# A helical minibinder against a Sphingomonas thioesterase

The binder covered a patch of loops, strands and a short helical stretch on a PaaI family thioesterase from Sphingomonas, where hydrophobic side chains lay among charged groups and exposed backbone. All structures and binding outcomes were computed, and none has been checked by experiment.

Target sequence: MILSPSGPRTEGPDEDGFYTTYFEGPSFNGTFGEIRSRVEGSVARVRIATGPGRANPLGALHGGFLLGFLDQAVFVGPATLGRLVMPNWAVTLNFATQFMAPGRADLPLDCVIEVVSETGKLLFLRGQMEQERQALLTFQATLRKIRLGG

Starting binder, 70 residues: MSEEEYEKPVKFMRRDLEELLEMARESGDPREREDAAAYAEFAIRIFESVAESQGGEYGEAILRMIEELR

Co-folded model of the target and the binder:
Amino acid sequence: MILSPSGPRTEGPDEDGFYTTYFEGPSFNGTFGEIRSRVEGSVARVRIATGPGRANPLGALHGGFLLGFLDQAVFVGPATLGRLVMPNWAVTLNFATQFMAPGRADLPLDCVIEVVSETGKLLFLRGQMEQERQALLTFQATLRKIRLGG
Amino acid sequence: MSEEEYEKPVKFMRRDLEELLEMARESGDPREREDAAAYAEFAIRIFESVAESQGGEYGEAILRMIEELR
């Protein structure tokens, strides 16, 4: 097992139970900055800051940003729940999403994630993205657990 | 969470932690041993946080698994 120099770093938790995950070094993942997460009962809440750089030309959150964050949240969430232990990583086998409402670039963005089922190699996830109780999209995902690096 | 619902997660947590602890002790590469030890320590912290947040039989099973692997 060999760690990537660009692998995630996770710190915490803080007094409110939040971990902070970020990537050192250049990567697409690093362009998302800090991702915060905590356990809330049986689910994980994964949170990211927004801003005008993450909006489309009309001022709503860019759909590509939502999906890019989702792609990372599906790793961070299960990790926060102890269901994806570093250096184990995963590849997404599929995810399906349904967009329901536009997001705001002046509020933090949350992804709430449940591990519905797990096998030795697979994680089955479901959840939604939301801001202040407004659901923005729902999703289902299947991940195959793999060892990162090497 | 019923016993059936938590046995699998705890089994996989145990497998992952066992692998890290074995690598921390047995790897021929000093960097790998140091990294695996750090990952094992962090995994234990995560598992303890989950156990504290959830409590109940699931939380107790997680903590018991950690103690057994010390």

The binder's first two helices faced the target. Each trial changed the reference, meaning the best design so far, which was initially the starting binder.

## Trial 1

Our model suggested that Phe12 to Arg, Tyr39 to Asn and Gln54 to Arg greatly hindered recognition of the target. In helix 1, Arg12 formed a salt bridge with target Glu118 but lost the ring's packing against Thr119 and Gly120. In helix 2, Asn39 no longer reached target Pro87, and Arg54 lost a hydrogen bond to the target Gly41 backbone. The binder shifted, and the new charge pair apparently could not compensate.

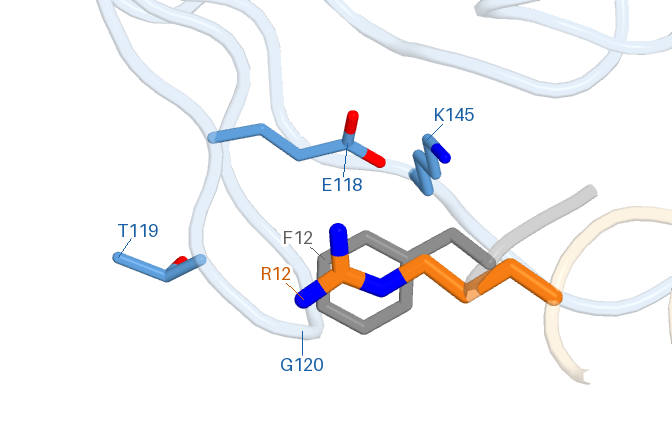
Phe12 to Arg near target Glu118, Thr119 and Gly120, with the old side chain gray, the new one orange and target residues blue. Dashes in these pictures mark polar contacts in a single prediction; a bond that most other predictions lack is treated as absent in the text.

## Trial 2

Predicted effect on affinity of Lys8 to Arg, Leu20 to Ala, Phe47 to Ile and Gln54 to Glu: strongly detrimental. No reliable binding arrangement emerged. Phe47 had rested on target Gly82 and Val85, and Leu20 had grazed the same loop, so smaller side chains may have left it poorly supported.

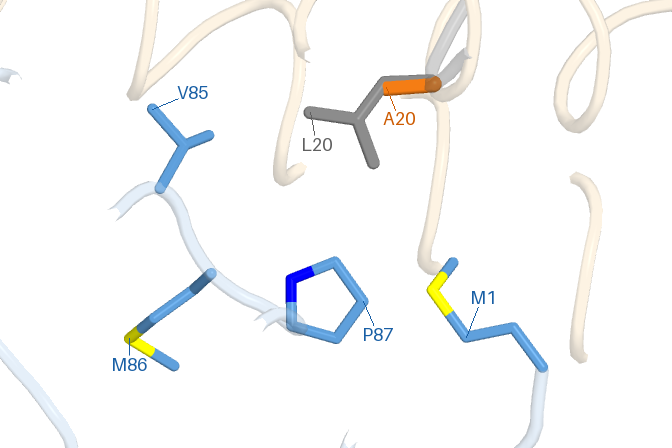
Leu20 to Ala near target Val85, Met86 and Pro87, overlaid on the reference pose.

## Trial 3

With Glu19 to Ile, Ala36 to Val and Ala43 to Leu, predicted binding went down sharply, and the binder's placement became uncertain. Isoleucine could not reproduce Glu19's salt bridge with target Arg147. Ala43 had just brushed target Val85, where leucine may have lacked room.

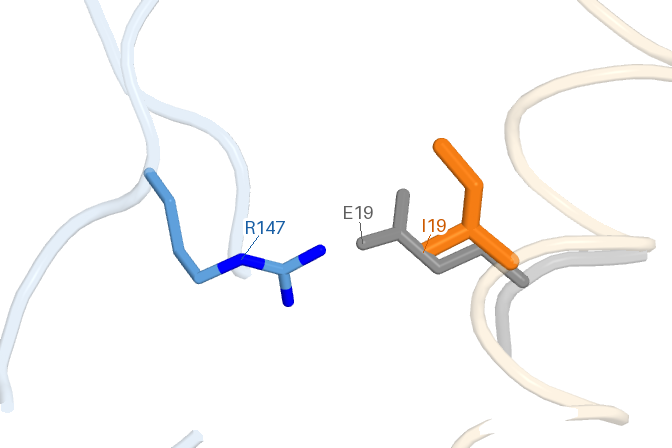
Glu19 to Ile near target Arg147, overlaid on the reference pose.

## Trial 4

Arg15 to His, Ser49 to Val and Tyr58 to Trp rendered the binder far less potent in the prediction, with no dependable complex. Arg15 had hydrogen-bonded to the target Gly120 backbone, and Ser49 to target Tyr19. Valine's side chain could offer no such bond, one plausible cost among the three changes.

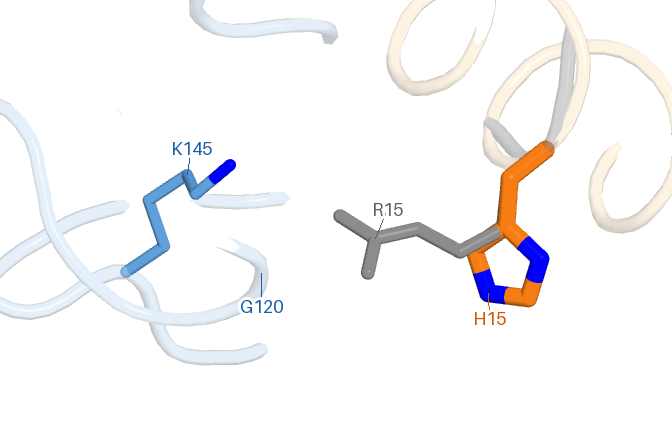
Arg15 to His near target Gly120 and Lys145, overlaid on the reference pose.

## Trial 5

As for Pro9 to Asp, Phe12 to Asn, Val50 to Trp and Ser53 to Val, this variant was expected to bind much more loosely and could not be placed reliably. The original residues had packed against target Arg83, Glu118 through Gly120, Leu81 and Val39, respectively. Adding polarity in helix 1 and bulk in helix 2 may have disturbed both ends of the interface.

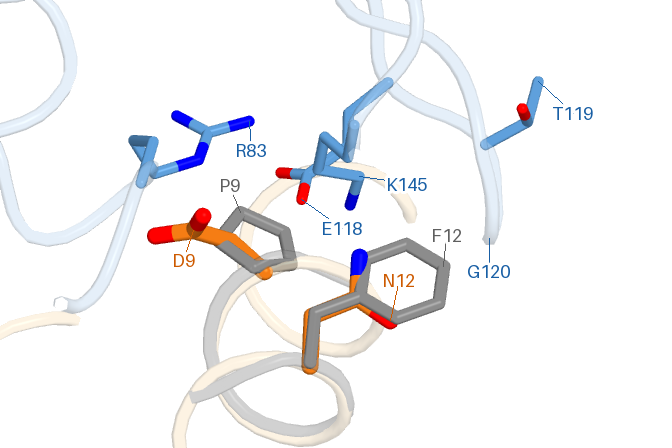
Phe12 to Asn and Pro9 to Asp near target Arg83 and Glu118, overlaid on the reference pose.

## Trial 6

Following Asp16 to Asn, Glu19 to Tyr and Phe47 to Tyr, the target was predicted to be bound far worse than by the reference. The binding geometry was unresolved. The charge that had paired with target Arg147 was gone, and Tyr47 may have brought an unsatisfied hydroxyl up against target Gly82 and Val85.

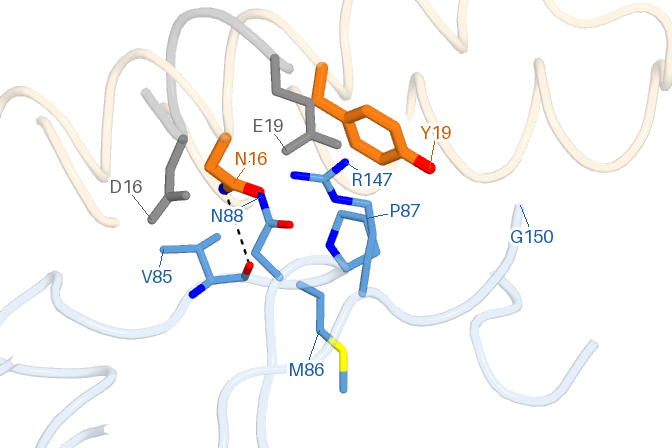
Asp16 to Asn and Glu19 to Tyr near target Val85, Asn88 and Arg147.

## Trial 7

Our model suggested that Lys8 to Arg, Phe42 to Leu and Ile46 to Glu severely hindered recognition, leaving no convincing pose. Phe42 and Ile46 had both packed on target Tyr19. Leucine preserved hydrophobic character, whereas burying glutamate against that ring would probably have been costly.

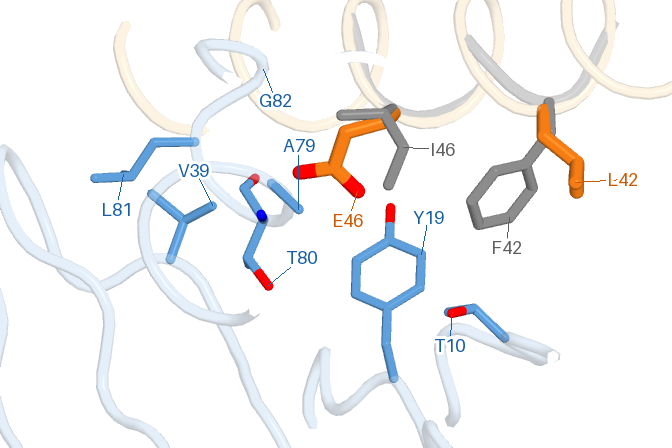
Ile46 to Glu and Phe42 to Leu near target Thr10 and Tyr19, overlaid on the reference pose.

## Trial 8

Effect on affinity of Phe12 to Tyr and Phe42 to Gln: essentially none expected. Tyr12 retained the ring's packing and added a hydrogen bond to the target Gly120 backbone. Gln42 only skimmed target Thr10 and left Tyr19, while binder Lys8 lost its backbone bond to target Glu118. Gains and losses may have cancelled, and the starting binder remained the reference.

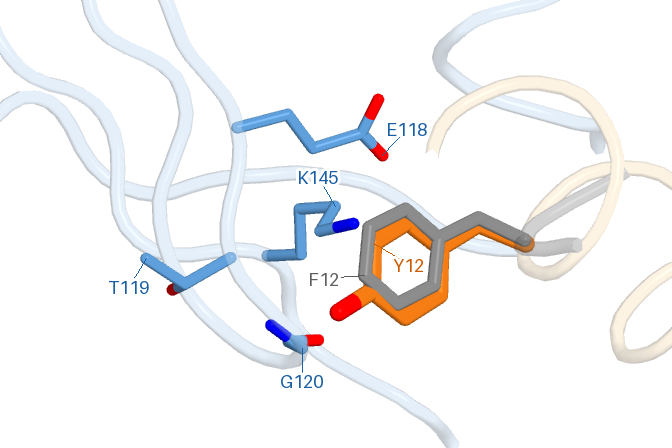
Phe12 to Tyr near target Glu118, Thr119 and Gly120.

## Trial 9

With Glu19 to Asp and Ser49 to Asp, predicted binding went up, and both changes entered the reference. Asp19 kept the salt bridge with target Arg147, although it no longer packed against it. Asp49 kept the hydrogen bond to target Tyr19. A carboxylate might accept that bond more strongly than serine, but the contacts alone did not explain the gain.

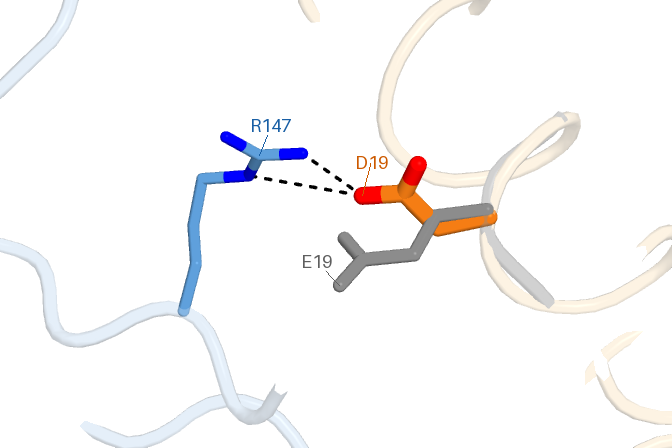
Glu19 to Asp near target Arg147.

## Trial 10

Phe12 to Arg, Asp19 to Glu and Phe42 to Leu made the binder more potent in the prediction, and this variant became the reference. Arg12 paired with target Glu118 despite nearby Lys145, Glu19 held the Arg147 bridge, and Leu42 still packed on target Thr10 and Tyr19.

Binder Tyr39 gained a bond to the target Pro8 backbone and Ile46 reached target Thr80, while Arg15 and Gln54 lost their backbone bonds. Arg12 and Leu42 had each appeared in a poor variant, so those losses probably depended on accompanying changes.

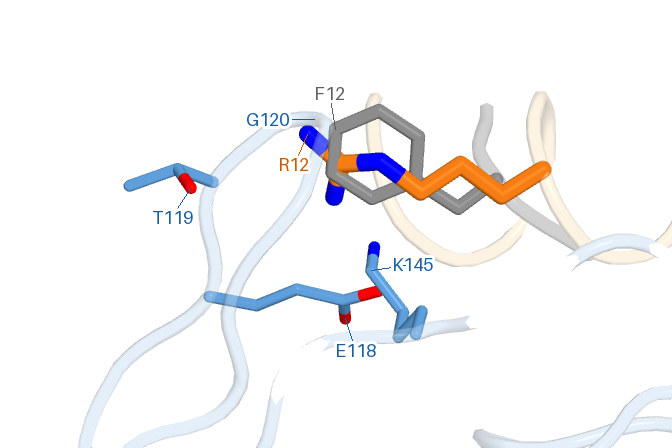
Phe12 to Arg near target Glu118 and Lys145.

## Trial 11

As for Asp16 to Gln, Tyr39 to Leu, Ile46 to Ser and Ser53 to Ala, the modelled binder held the target far more loosely, without a trustworthy pose. Leucine lacked the hydroxyl and ring with which Tyr39 had engaged target Pro8, Met86 and Pro87. Serine was probably too small to replace Ile46 against target Tyr19 and Thr80.

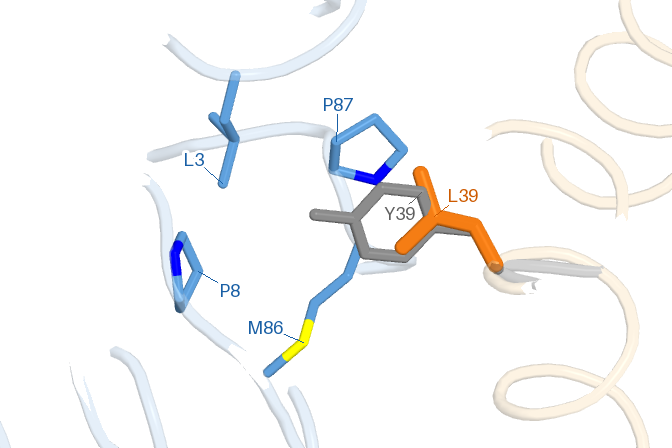
Tyr39 to Leu near target Pro8, Met86 and Pro87, overlaid on the reference pose.

## Trial 12

Following Leu20 to His, Tyr39 to Asn, Leu42 to Trp and Tyr58 to Asp, predicted binding was much worse than for the reference. No arrangement was well supported. Asn39 had already covered less of the target loop in trial 1, and tryptophan may have crowded target Thr10 and Tyr19.

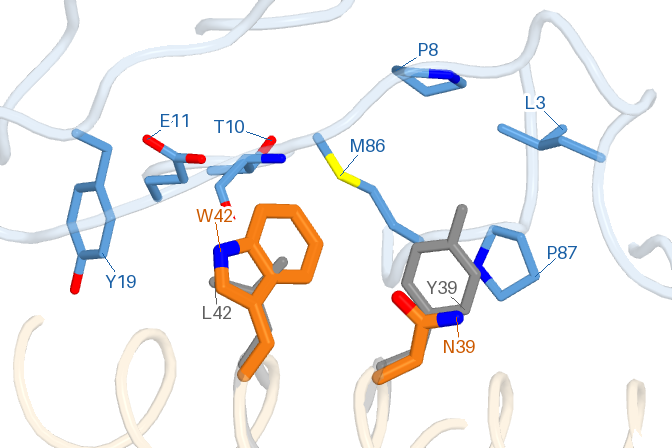
Leu42 to Trp and Tyr39 to Asn near target Thr10, Tyr19 and Met86, overlaid on the reference pose.

## Trial 13

Our model suggested that Leu20 to Arg, Asp35 to Thr and Tyr39 to Phe greatly hindered recognition, with the binder's position left in doubt. Phenylalanine kept the ring but could not hydrogen-bond to the target Pro8 backbone. Arg20 also introduced charge beside hydrophobic target Val85 and Met86, so the hydroxyl's contribution could not be isolated.

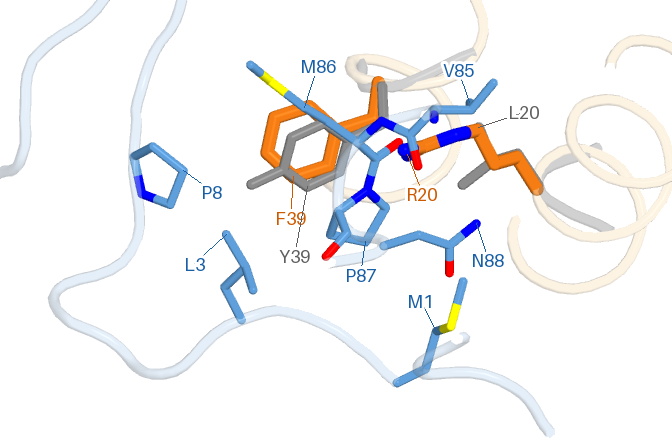
Tyr39 to Phe and Leu20 to Arg near target Pro8, Val85 and Met86, overlaid on the reference pose.

## Trial 14

Predicted effect on affinity of Lys8 to Ile, Arg15 to Ser, Asp16 to Ser and Glu22 to Arg: beneficial. All four helix 1 changes were carried into the reference. Ile8 packed on target Glu118 and Thr119, where lysine had no longer made steady contact. Ser15 removed a positive charge beside target Arg147, and both serines hydrogen-bonded to target Asn88. Ser16 also bonded to the target Val85 backbone, while Arg22 made no lasting contact.

Binder Arg12 gave up its Glu118 salt bridge and packed on target Lys145. Small polar residues seemed to suit this loop, though no single change could be credited.

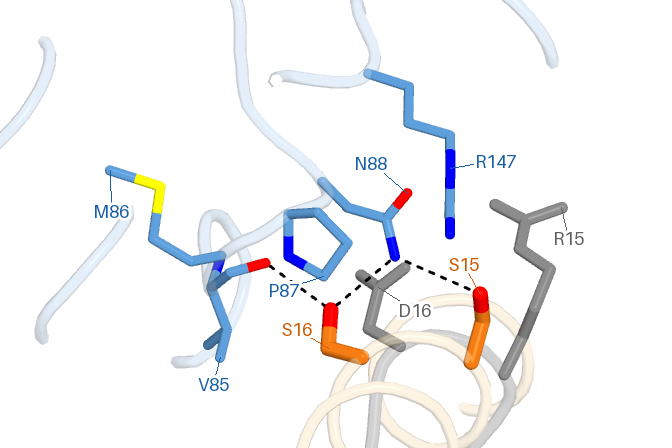
Asp16 to Ser and Arg15 to Ser near target Val85, Asn88 and Arg147.

## Trial 15

With Leu20 to Glu and Asp49 to Tyr, predicted binding went down steeply, and no credible complex formed. Glu20 put a charge near target Val85 and Met86. Tyrosine may have been too long to reproduce Asp49's hydrogen bond with target Tyr19.

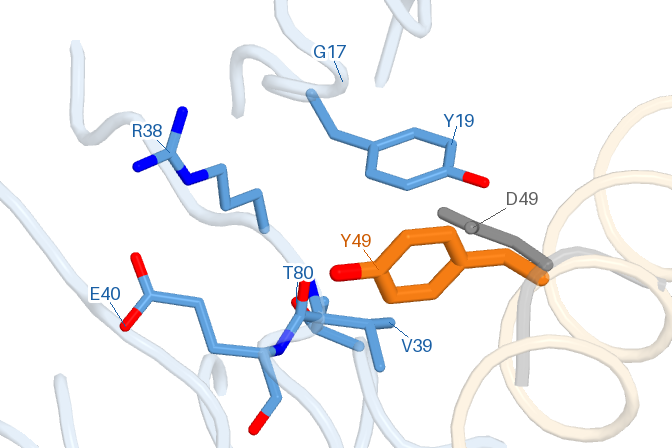
Asp49 to Tyr near target Tyr19, overlaid on the reference pose.

## Trial 16

Asp29 to Tyr, Ala36 to Gly, Ala43 to Leu and Gln54 to Glu rendered the modelled binder far less potent, with an uncertain pose. Gln54 had packed on target Ser42, but the others had made little or no contact, leaving the loss largely unexplained. Glycine may have destabilized helix 2, or Leu43 crowded target Val85.

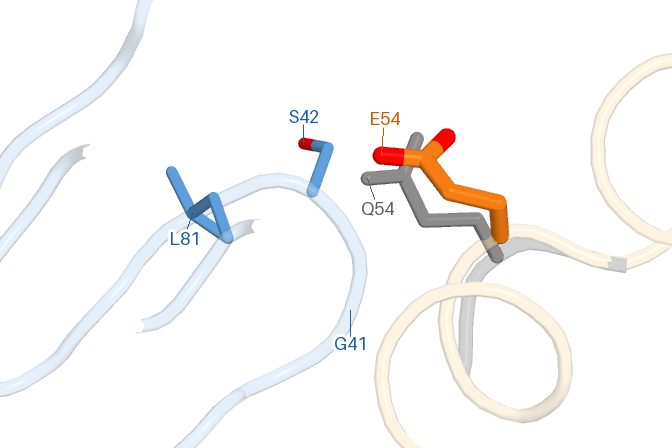
Gln54 to Glu near target Gly41 and Ser42, overlaid on the reference pose.

## Trial 17

As for Leu20 to Glu, Arg31 to Gln, Tyr39 to Arg and Leu42 to Val, the variant was predicted to bind much more loosely. Arg39 lost tyrosine's contacts with target Leu3, Pro8 and Met86. Val42 no longer reached target Tyr19, and Glu20 lost touch with the target. Removing Arg31's like charge near target Arg9 apparently did not offset these losses.

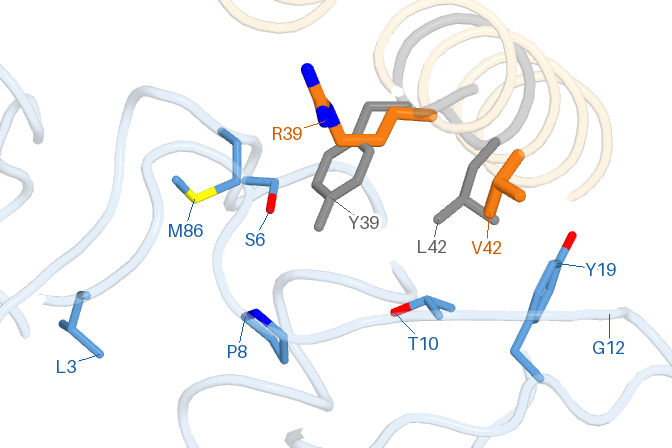
Leu42 to Val and Tyr39 to Arg near target Pro8, Thr10, Tyr19 and Met86.

## Trial 18

Following Ile8 to Asp and Ser53 to Asp, the target was expected to be bound far worse than by the reference. Asp53 hydrogen-bonded to the target Gly41 backbone, but Asp8 lost the packing on target Glu118 and Thr119, perhaps repelled by the glutamate. The binder moved, and its Pro9 also left Glu118.

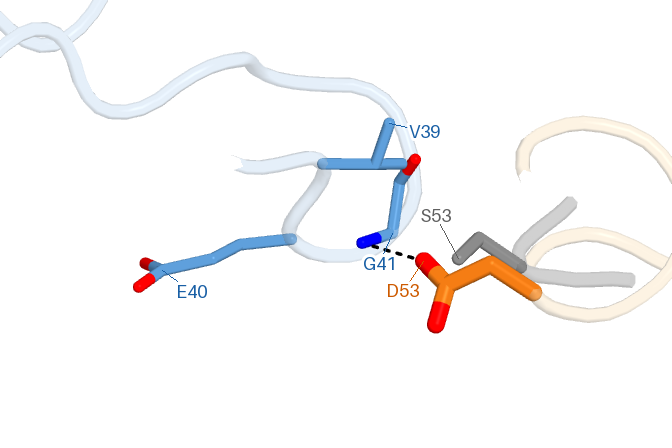
Ser53 to Asp near target Val39 and Gly41.

## Trial 19

Our model suggested that Asp35 to Asn, Leu42 to Gln and Arg45 to His hindered recognition. Asn35 bonded to target Arg9. Gln42 kept leucine's packing partners and bonded to the target Gly12 backbone, as Arg45 had done, while His45 made a backbone-mediated bond with target Tyr19. Binder Ser53 lost its packing on target Val39, but the contacts did not clearly explain the decline.

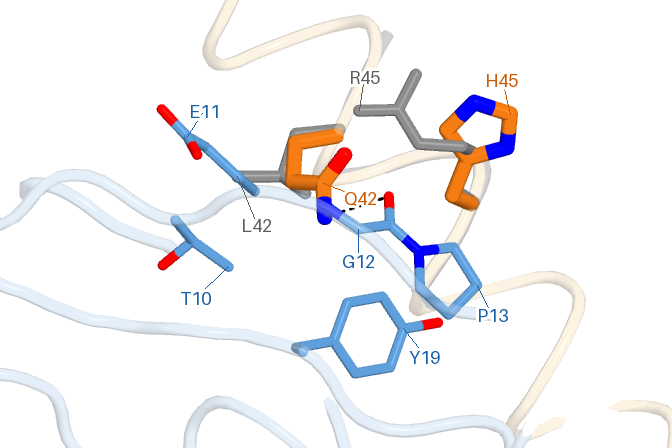
Leu42 to Gln and Arg45 to His near target Thr10, Gly12 and Tyr19.

## The final design and what the target favored

The best design came from trial 14 and was predicted to bind far better than the start, with a confidently modelled interface. It carried Lys8 to Ile, Phe12 to Arg, Arg15 to Ser, Asp16 to Ser, Glu22 to Arg, Phe42 to Leu and Ser49 to Asp.

Final binder: MSEEEYEIPVKRMRSSLEELLRMARESGDPREREDAAAYAELAIRIFEDVAESQGGEYGEAILRMIEELR

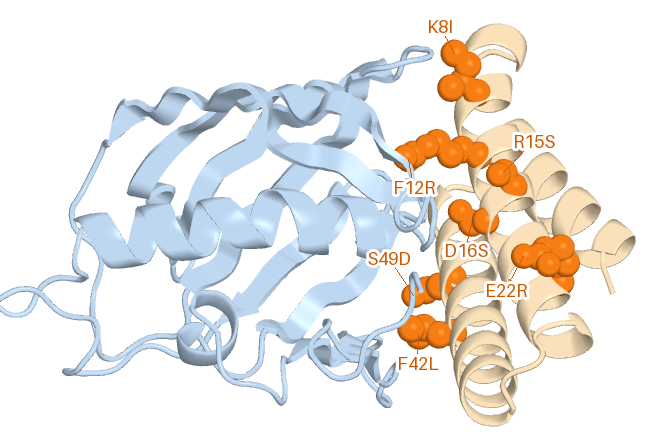
The whole final complex, with the target pale blue, the binder pale orange and side chains differing from the start as orange spheres.

Because changes always came in groups, individual preferences remained inferences. On helix 1, the predictions favored hydrophobic Ile8 against target Glu118 and Thr119, small hydrogen-bonding residues at 15 and 16 beside target Asn88, and an acid at 19 for target Arg147. Position 12 accommodated aromatic rings or arginine, which finally bonded to the backbones of target Arg83 and Trp89.

On helix 2, they favored Tyr39 against target Leu3, Pro8 and Met86. Target Tyr19 suited hydrophobic Leu42 and Ile46, with Asp49 as a hydrogen-bond partner. Phe47 and Val50 covered target Leu81, Gly82 and Val85.

The predictions argued against replacing Tyr39 or lightly engaged Leu20, removing the acid at 19, placing acids at 8 or 46, and adding bulk at 43, 49 or 50. New polar contacts did not reliably make up for lost packing.